User: Which surface of small ribosomal subunit protein uS17 does this nanobody cover?

Target: MSDDIQQTEVSGTGVGIVTGKVVSNKMDKSITVLIERKVRHPLYGKQIRRSTKIKAHDENNVCKEGDVVRIIETRPISKTKSWKLVDVVETAEKI

Starting nanobody: QVQLQESGGGLVQPGGSLRLSCAASGFTSGVYPTRWYRQAPGEEREFVAFINRKSDRINYADSVKGRFTISRDNGKNTLYLQMNSLKPEDTAVYFCVATDSSGTYSWGQGTQVTVSS

Model: It covers a patch of β-strands and adjoining loops, where hydrophobic side chains lie among polar and charged ones. Every structure and outcome here reflects a prediction model's reading of the interface, not an experiment. Residues are numbered sequentially along each chain, with no antibody scheme.

At the start, the binder's Arg35, Tyr37 and Phe47 gather around target Asn60. Its CDR2 loop reaches target Val62, Asp67 and the stretch from Asp87 to Thr91.

User: What do R57Y in CDR2 and S102Y in CDR3 do?

Model: This design is predicted to bind far more weakly than the start. Binder Arg57 forms a salt bridge with target Asp67 and lies against Val62, Lys64, Val88 and Thr91, while binder Ser102 only grazes target Ile17 and Ile72. The model cannot place the variant reliably. Tyrosine cannot form that salt bridge, a plausible cost, though either edit could be responsible.

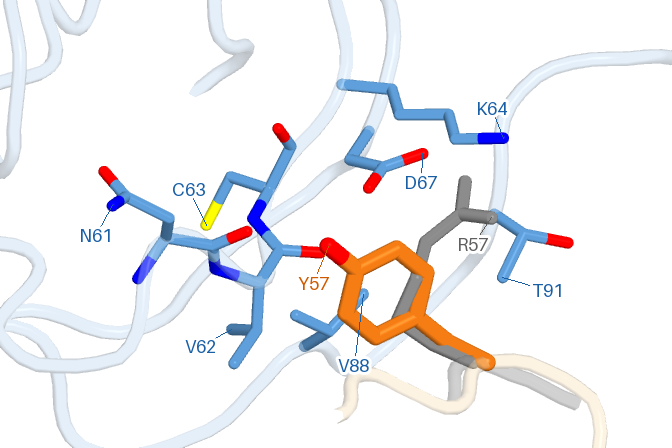
R57Y is laid onto the earlier pose near target Lys64, Asp67 and Val88, with the old side chain gray, the new one orange and target residues blue. The close-ups each come from a single predicted structure, whose polar contacts are dashed; the text goes by what most predictions agree on, which may be fewer bonds.

User: What about R57K with G103V in CDR3?

Model: It is a much poorer predicted binder than the start, and has no dependable pose. Lysine keeps the charge of binder Arg57 but lacks its flat, hydrogen-bonding guanidinium group, so charge alone may not satisfy target Asp67. Alternatively, valine may crowd the spot where binder Gly103 brushes target Val86.

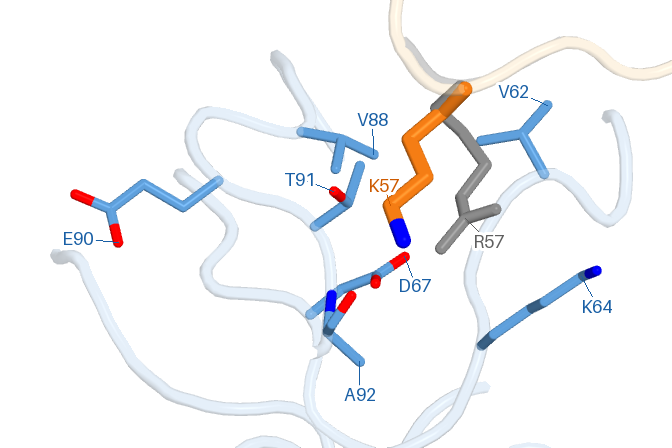
R57K is overlaid on the earlier pose beside target Val62, Lys64 and Asp67.

User: How does F50L in CDR2 fare with G103Y?

Model: By the model, the design is far less likely to bind than the start. Binder Phe50 rests on target Val62, and leucine offers a smaller surface. Tyrosine at binder position 103 adds a ring where glycine just reaches target Val86. Lost packing and crowding are both possible, but the variant's placement is too uncertain to tell.

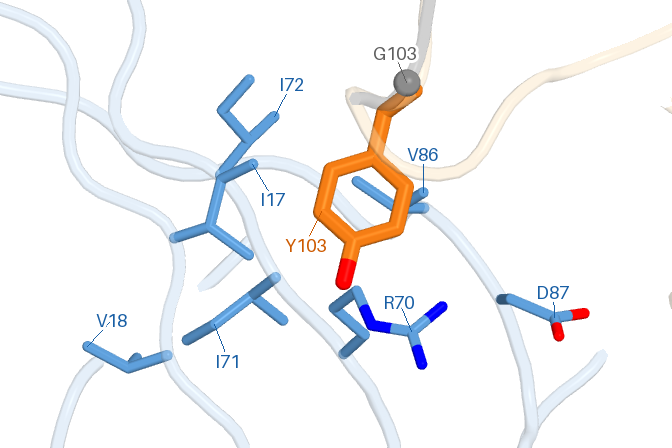
G103Y is set on the earlier pose near target Ile17, Ile72 and Val86.

User: And R35F in CDR1 together with F50V?

Model: Predicted binding is far weaker than for the start, which remains the best design so far. Phenylalanine cannot reproduce the hydrogen bond from binder Arg35 to target Asn60, and valine has less reach toward target Val62 than binder Phe50. No trustworthy pose emerges, so these reasons are inferred from chemistry.

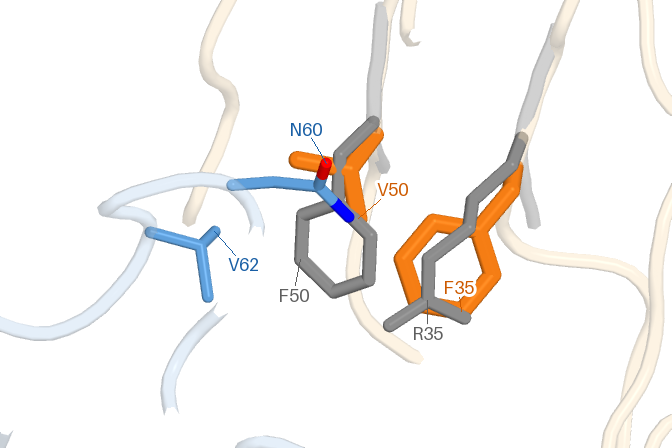
R35F and F50V appear with target Asn60 and Val62.

User: What happens with G30S in CDR1 and R53F in CDR2?

Model: This design is predicted to bind more tightly and becomes the best design so far, so both edits carry forward. Binder Arg53 lies against target Asp87 but also near the positive target Arg70. Phe53 keeps the hydrogen bond from its backbone to Asp87 and plausibly relieves that repulsion. Binder Ser30 lightly touches target Arg70, where glycine has no steady contact.

The pose also shifts. Binder Tyr32 now leans on target Asp87 and hydrogen-bonds to it. Binder Arg57 stops packing against target Val62, and binder Asn59 loses its bonds to the backbone of target Asn60 and Asn61. Neither edit can take sole credit.

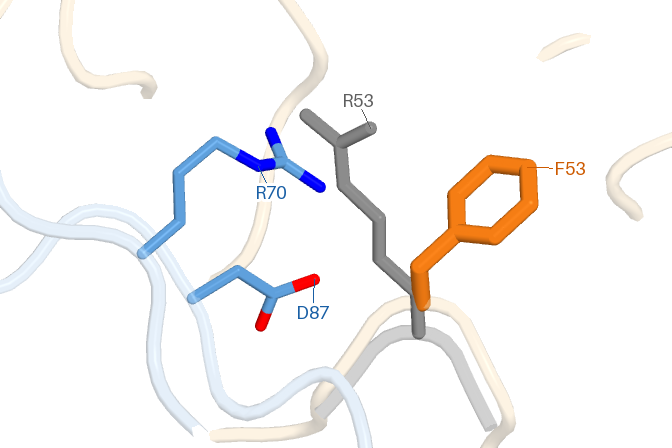
R53F is shown beside target Arg70 and Asp87.

User: From there, what do D56N in CDR2 and S102Y give?

Model: Predicted binding is about unchanged, and neither edit is kept. Binder Asn56 sits against target Thr91 just as aspartate does, which suggests the negative charge is dispensable. Binder Tyr102, like serine, only skims target Ile72 and Thr74, so its ring finds little to hold.

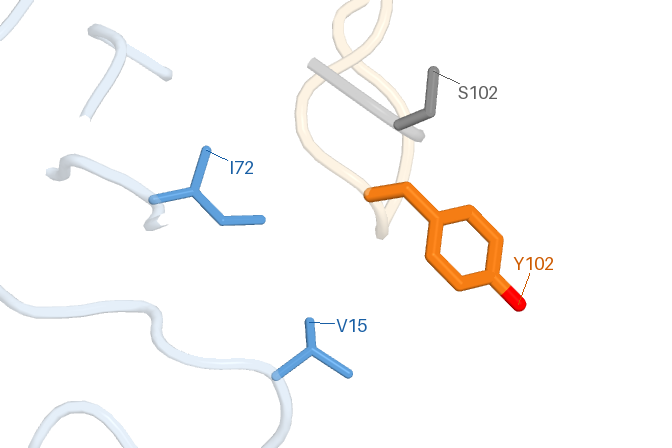
S102Y is drawn with target Val15 and Ile72.

User: What about Y32L in CDR1 with S102L?

Model: The pair makes a poorer predicted binder than the best design so far. Binder Leu32 loses both the hydrogen bond and the packing that tyrosine offers target Asp87, while binder Leu102 stays at the fringe of target Ile72 and Thr74. The loss at Asp87 seems the likelier cause, since leucine has no donor for a carboxylate.

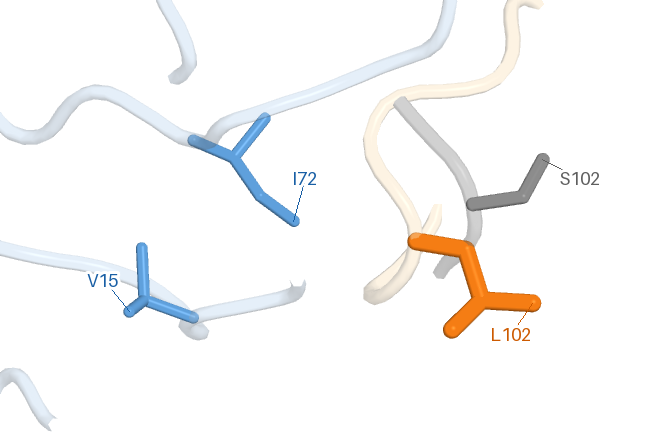
S102L is seen near target Val15 and Ile72.

User: And if Y32L comes with R35H instead?

Model: Then the design is predicted to bind far more weakly than the best design so far. Binder Leu32 again lets go of target Asp87. Yet binder His35 keeps a hydrogen bond to target Asn60, and binder Arg57 gains one to the backbone of target Val62. The contacts do not explain why this drop is larger.

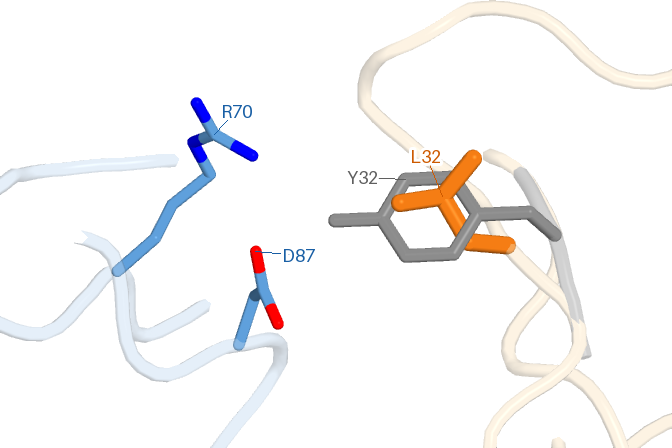
Y32L appears alongside target Arg70 and Asp87.

User: How do T34Y in CDR1 and D56G turn out?

Model: Binding becomes much less likely, by the model, which settles on no convincing pose. Binder Thr34 only brushes target Asp87, and a tyrosine may not fit there. Glycine removes the side chain that binder Asp56 rests on target Thr91, and could also loosen CDR2.

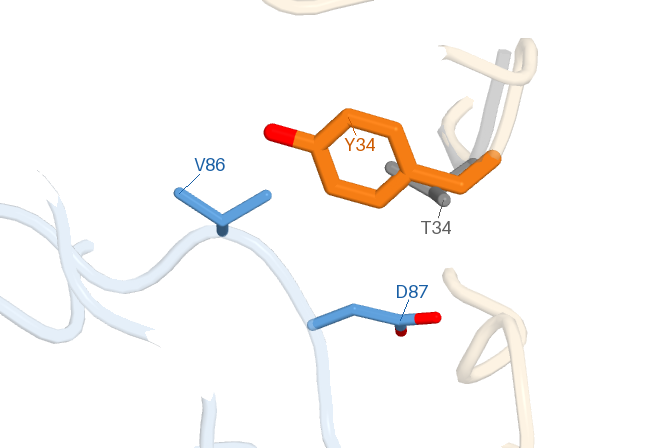
T34Y is placed on the earlier pose by target Val86 and Asp87.

User: What does pairing D56N with R57Y do?

Model: It yields a far poorer predicted binder, again without a reliable pose. Since D56N is tolerated alongside S102Y, suspicion falls on R57Y. Binder Arg57 supplies a salt bridge to target Asp67 and packing against Lys64, Val88 and Thr91, which apparently outweigh sitting near that lysine's positive charge.

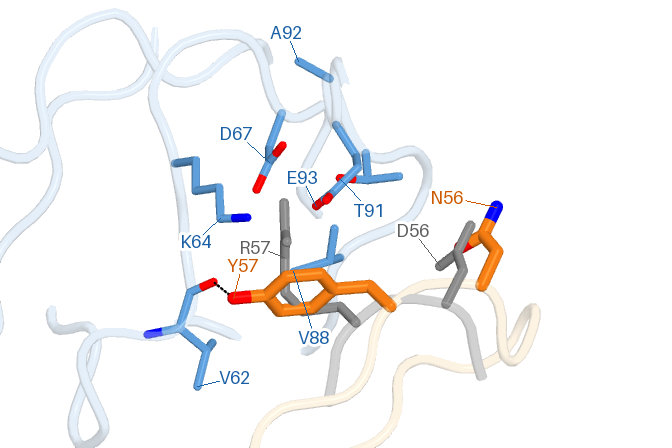
R57Y and D56N are shown with target Lys64, Asp67, Val88 and Thr91.

User: What about Y32T with K54R in CDR2?

Model: The design is predicted to bind more weakly. Binder Thr32 has a hydroxyl but makes no steady contact, probably because it is too short to reach target Asp87. The backbone bond from binder Phe53 to that aspartate disappears too. Binder position 54 stays peripheral, with lysine grazing target Val89 and Glu90, and arginine only Val89.

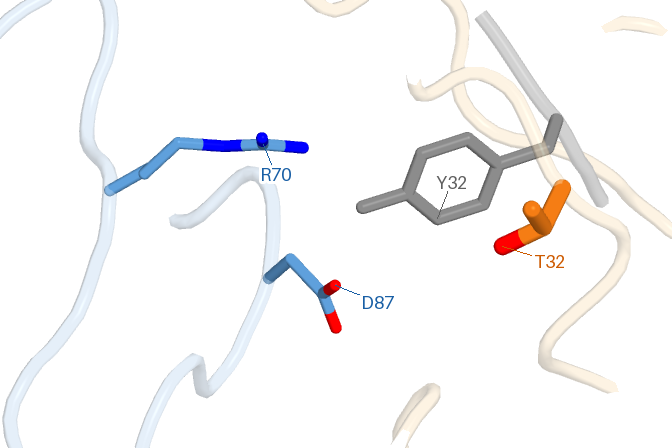
Y32T is drawn near target Arg70 and Asp87.

User: And Y32P with D56E?

Model: By the model, this one is less likely to bind. Binder Pro32 gives up tyrosine's contacts with target Asp87. The longer binder Glu56 merely skims target Val89, Glu90 and Thr91, where aspartate sits against Thr91. New packing between binder Phe50 and target Val88 apparently does not compensate.

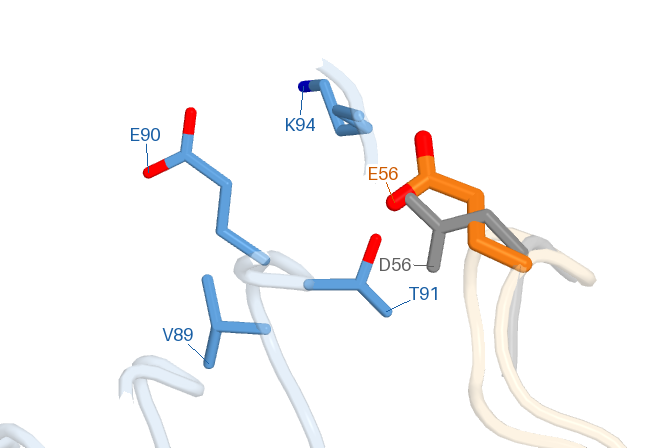
D56E appears with target Val89, Glu90, Thr91 and Lys94.

User: What comes of K54S with T99A in CDR3?

Model: The result is a poorer predicted binder. Binder Ala99 settles against target Val86, which threonine hardly reaches, and binder Arg57 gains a bond to the backbone of target Val62. However, the backbone of binder Gly103 loses a hydrogen bond to target Lys84. Binder Ser54 also gives up lysine's charge and light contact near target Glu90. Either loss might contribute.

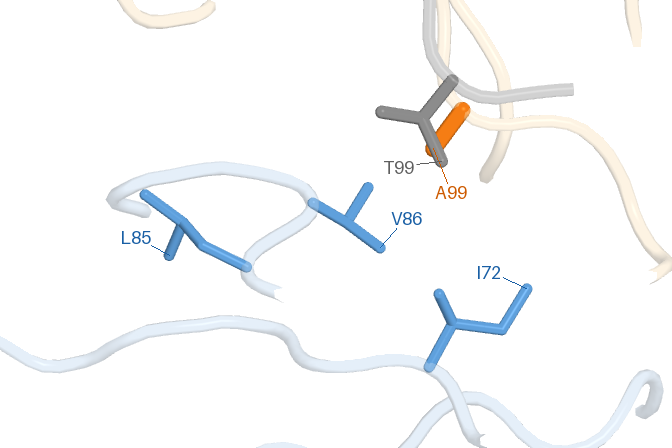
T99A is shown by target Ile72, Leu85 and Val86.

User: How about N52H in CDR2 and D100G in CDR3?

Model: Predicted binding weakens. Binder His52 keeps asparagine's packing against target Val88 and the bond to its backbone, and also reaches Thr91. Binder Gly100 trades a faint contact with target Ile72 for one with Arg70.

The pose shifts, adding hydrogen bonds from binder Ser55 to target Thr91 and from binder Arg57 to the backbone of target Val62. But binder Tyr32 and Phe53 both lose their hold on target Asp87, which may matter more than the gains.

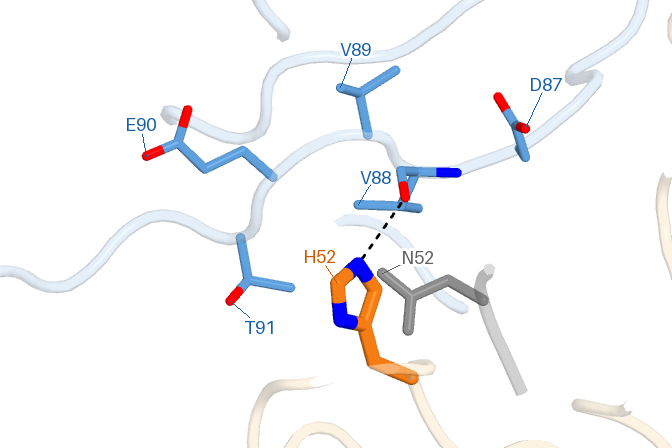
N52H is seen along the target stretch from Asp87 to Thr91.

User: What do D56L and D100T do?

Model: They leave the design less likely to bind, by the model. Binder Leu56 only grazes target Thr91 and Ile95, and binder Thr100 loses the faint touch on target Ile72, although binder Thr99 now lies against target Val86. Aspartate and asparagine both pack against target Thr91 while glutamate and leucine do not, so a short polar side chain may suit binder position 56.

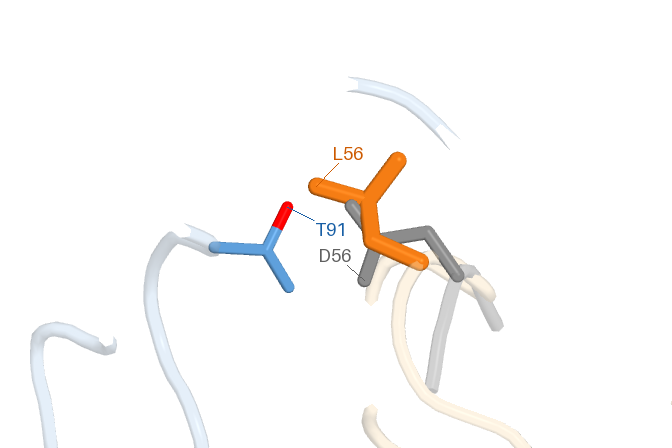
D56L is drawn beside target Thr91.

User: And K54Q with R57P?

Model: This design is predicted to bind far more weakly, and its placement is unresolved. Proline removes the salt bridge from binder Arg57 to target Asp67 and constrains the CDR2 backbone. That probably matters more than changing binder Lys54, which just brushes target Val89 and Glu90.

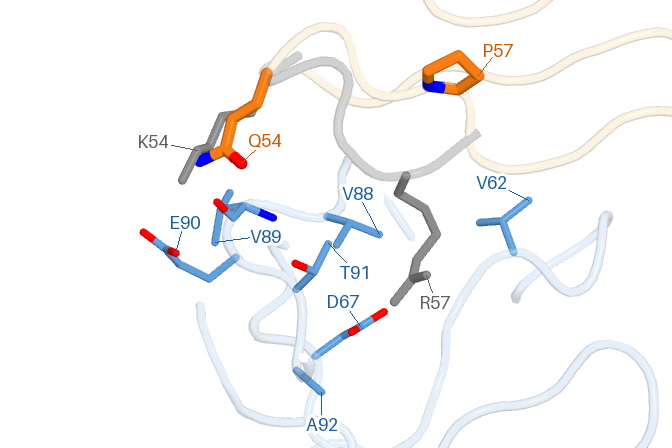
R57P and K54Q are laid onto the earlier pose near target Asp67, Val88, Val89 and Glu90.

User: What about F53K with S101K in CDR3?

Model: It is a much poorer predicted binder. The pose shifts, and binder Lys53 loses the backbone bond to target Asp87, as binder Gly103 loses its bond to target Lys84. Binder Lys101 brings a charge to the edge of the hydrophobic target Ile17 and Ile72, where serine skims only Ile72.

Binder Phe50 gains packing against target Val88, and binder Asn59 bonds to the backbone of target Asn60, apparently not enough to compensate. The result fits the idea that positive charge suits binder position 53 poorly, without isolating it.

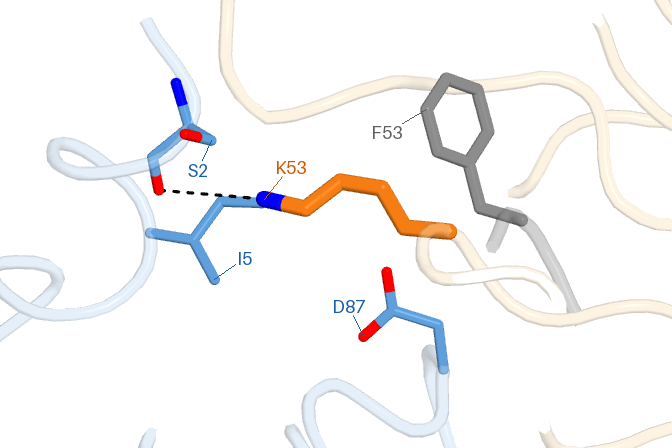
F53K is shown with target Ser2, Ile5 and Asp87.

User: What happens with V31F in CDR1 and N59L in CDR2?

Model: The design is predicted to bind more tightly, and both edits join G30S and R53F in the best design so far. Binder Val31 has no steady contact, whereas Phe31 reaches target Ile17 and Ile72, hydrophobic partners well suited to a ring. Binder Leu59 rests on target Val62 as asparagine does, but gives it a nonpolar neighbour. Elsewhere, binder Arg57 gains a hydrogen bond to the backbone of target Val62, and binder Gly103 loses its bond to target Lys84, which therefore seems dispensable.

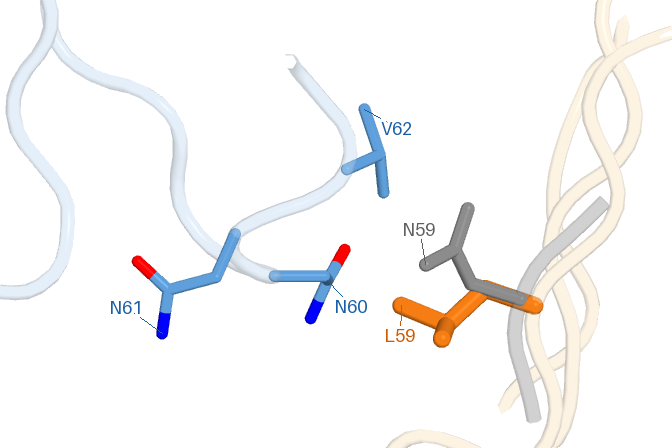
N59L appears beside target Asn60, Asn61 and Val62.

User: And F53S with L59N?

Model: By the model, binding is less likely than for the best design so far. Binder Ser53 keeps the backbone bond to target Asp87 and adds one from its side chain, while binder Asn59 still lies against target Val62. The contacts alone do not explain the decline, though burying two more polar side chains could carry a cost.

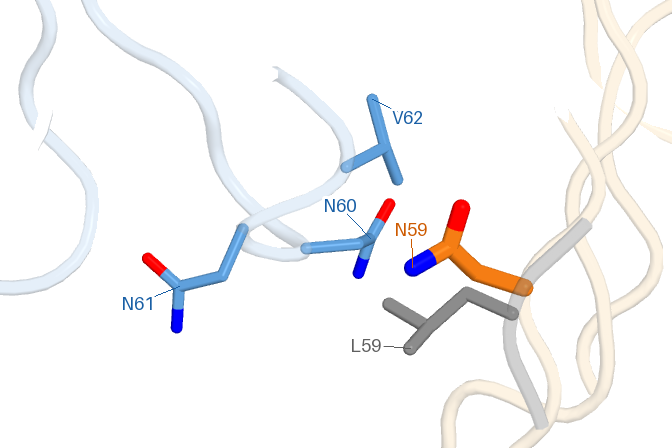
L59N is drawn with target Asn60, Asn61 and Val62.

User: Which design is best overall?

Model: The one carrying G30S, V31F, R53F and N59L. It is a far better predicted binder than the start, and the model has moderate confidence in its interface.

Its sequence: QVQLQESGGGLVQPGGSLRLSCAASGFTSSFYPTRWYRQAPGEEREFVAFINFKSDRILYADSVKGRFTISRDNGKNTLYLQMNSLKPEDTAVYFCVATDSSGTYSWGQGTQVTVSS

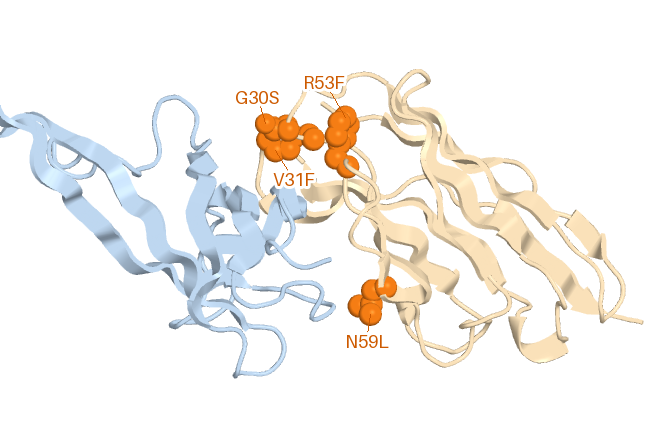
The whole final complex shows the target in pale blue and the binder in pale orange, with side chains that differ from the start as orange spheres.

User: So what does this target want from a binder?

Model: The predictions favor an interface carried mainly by CDR1 and CDR2. The clearest preferences are binder Arg57, bridging to target Asp67, and binder Tyr32, long enough to hydrogen-bond to target Asp87. Every design replacing either is a poorer predicted binder. Short polar side chains suit binder positions 52 and 56, against target Val88 and Thr91, while binder Arg35 and the framework's Tyr37 and Phe47 hold target Asn60.

Around these, the predictions favor nonpolar side chains: binder Phe31 on target Ile17 and Ile72, binder Phe50 and Leu59 on target Val62, and binder Phe53, whose backbone bonds to target Asp87. They disfavor positive charge at binder position 53 and changes that pull the binder off Asp87, and no design with a CDR3 edit improves predicted binding. Because the edits come in pairs, each single-position preference remains an inference.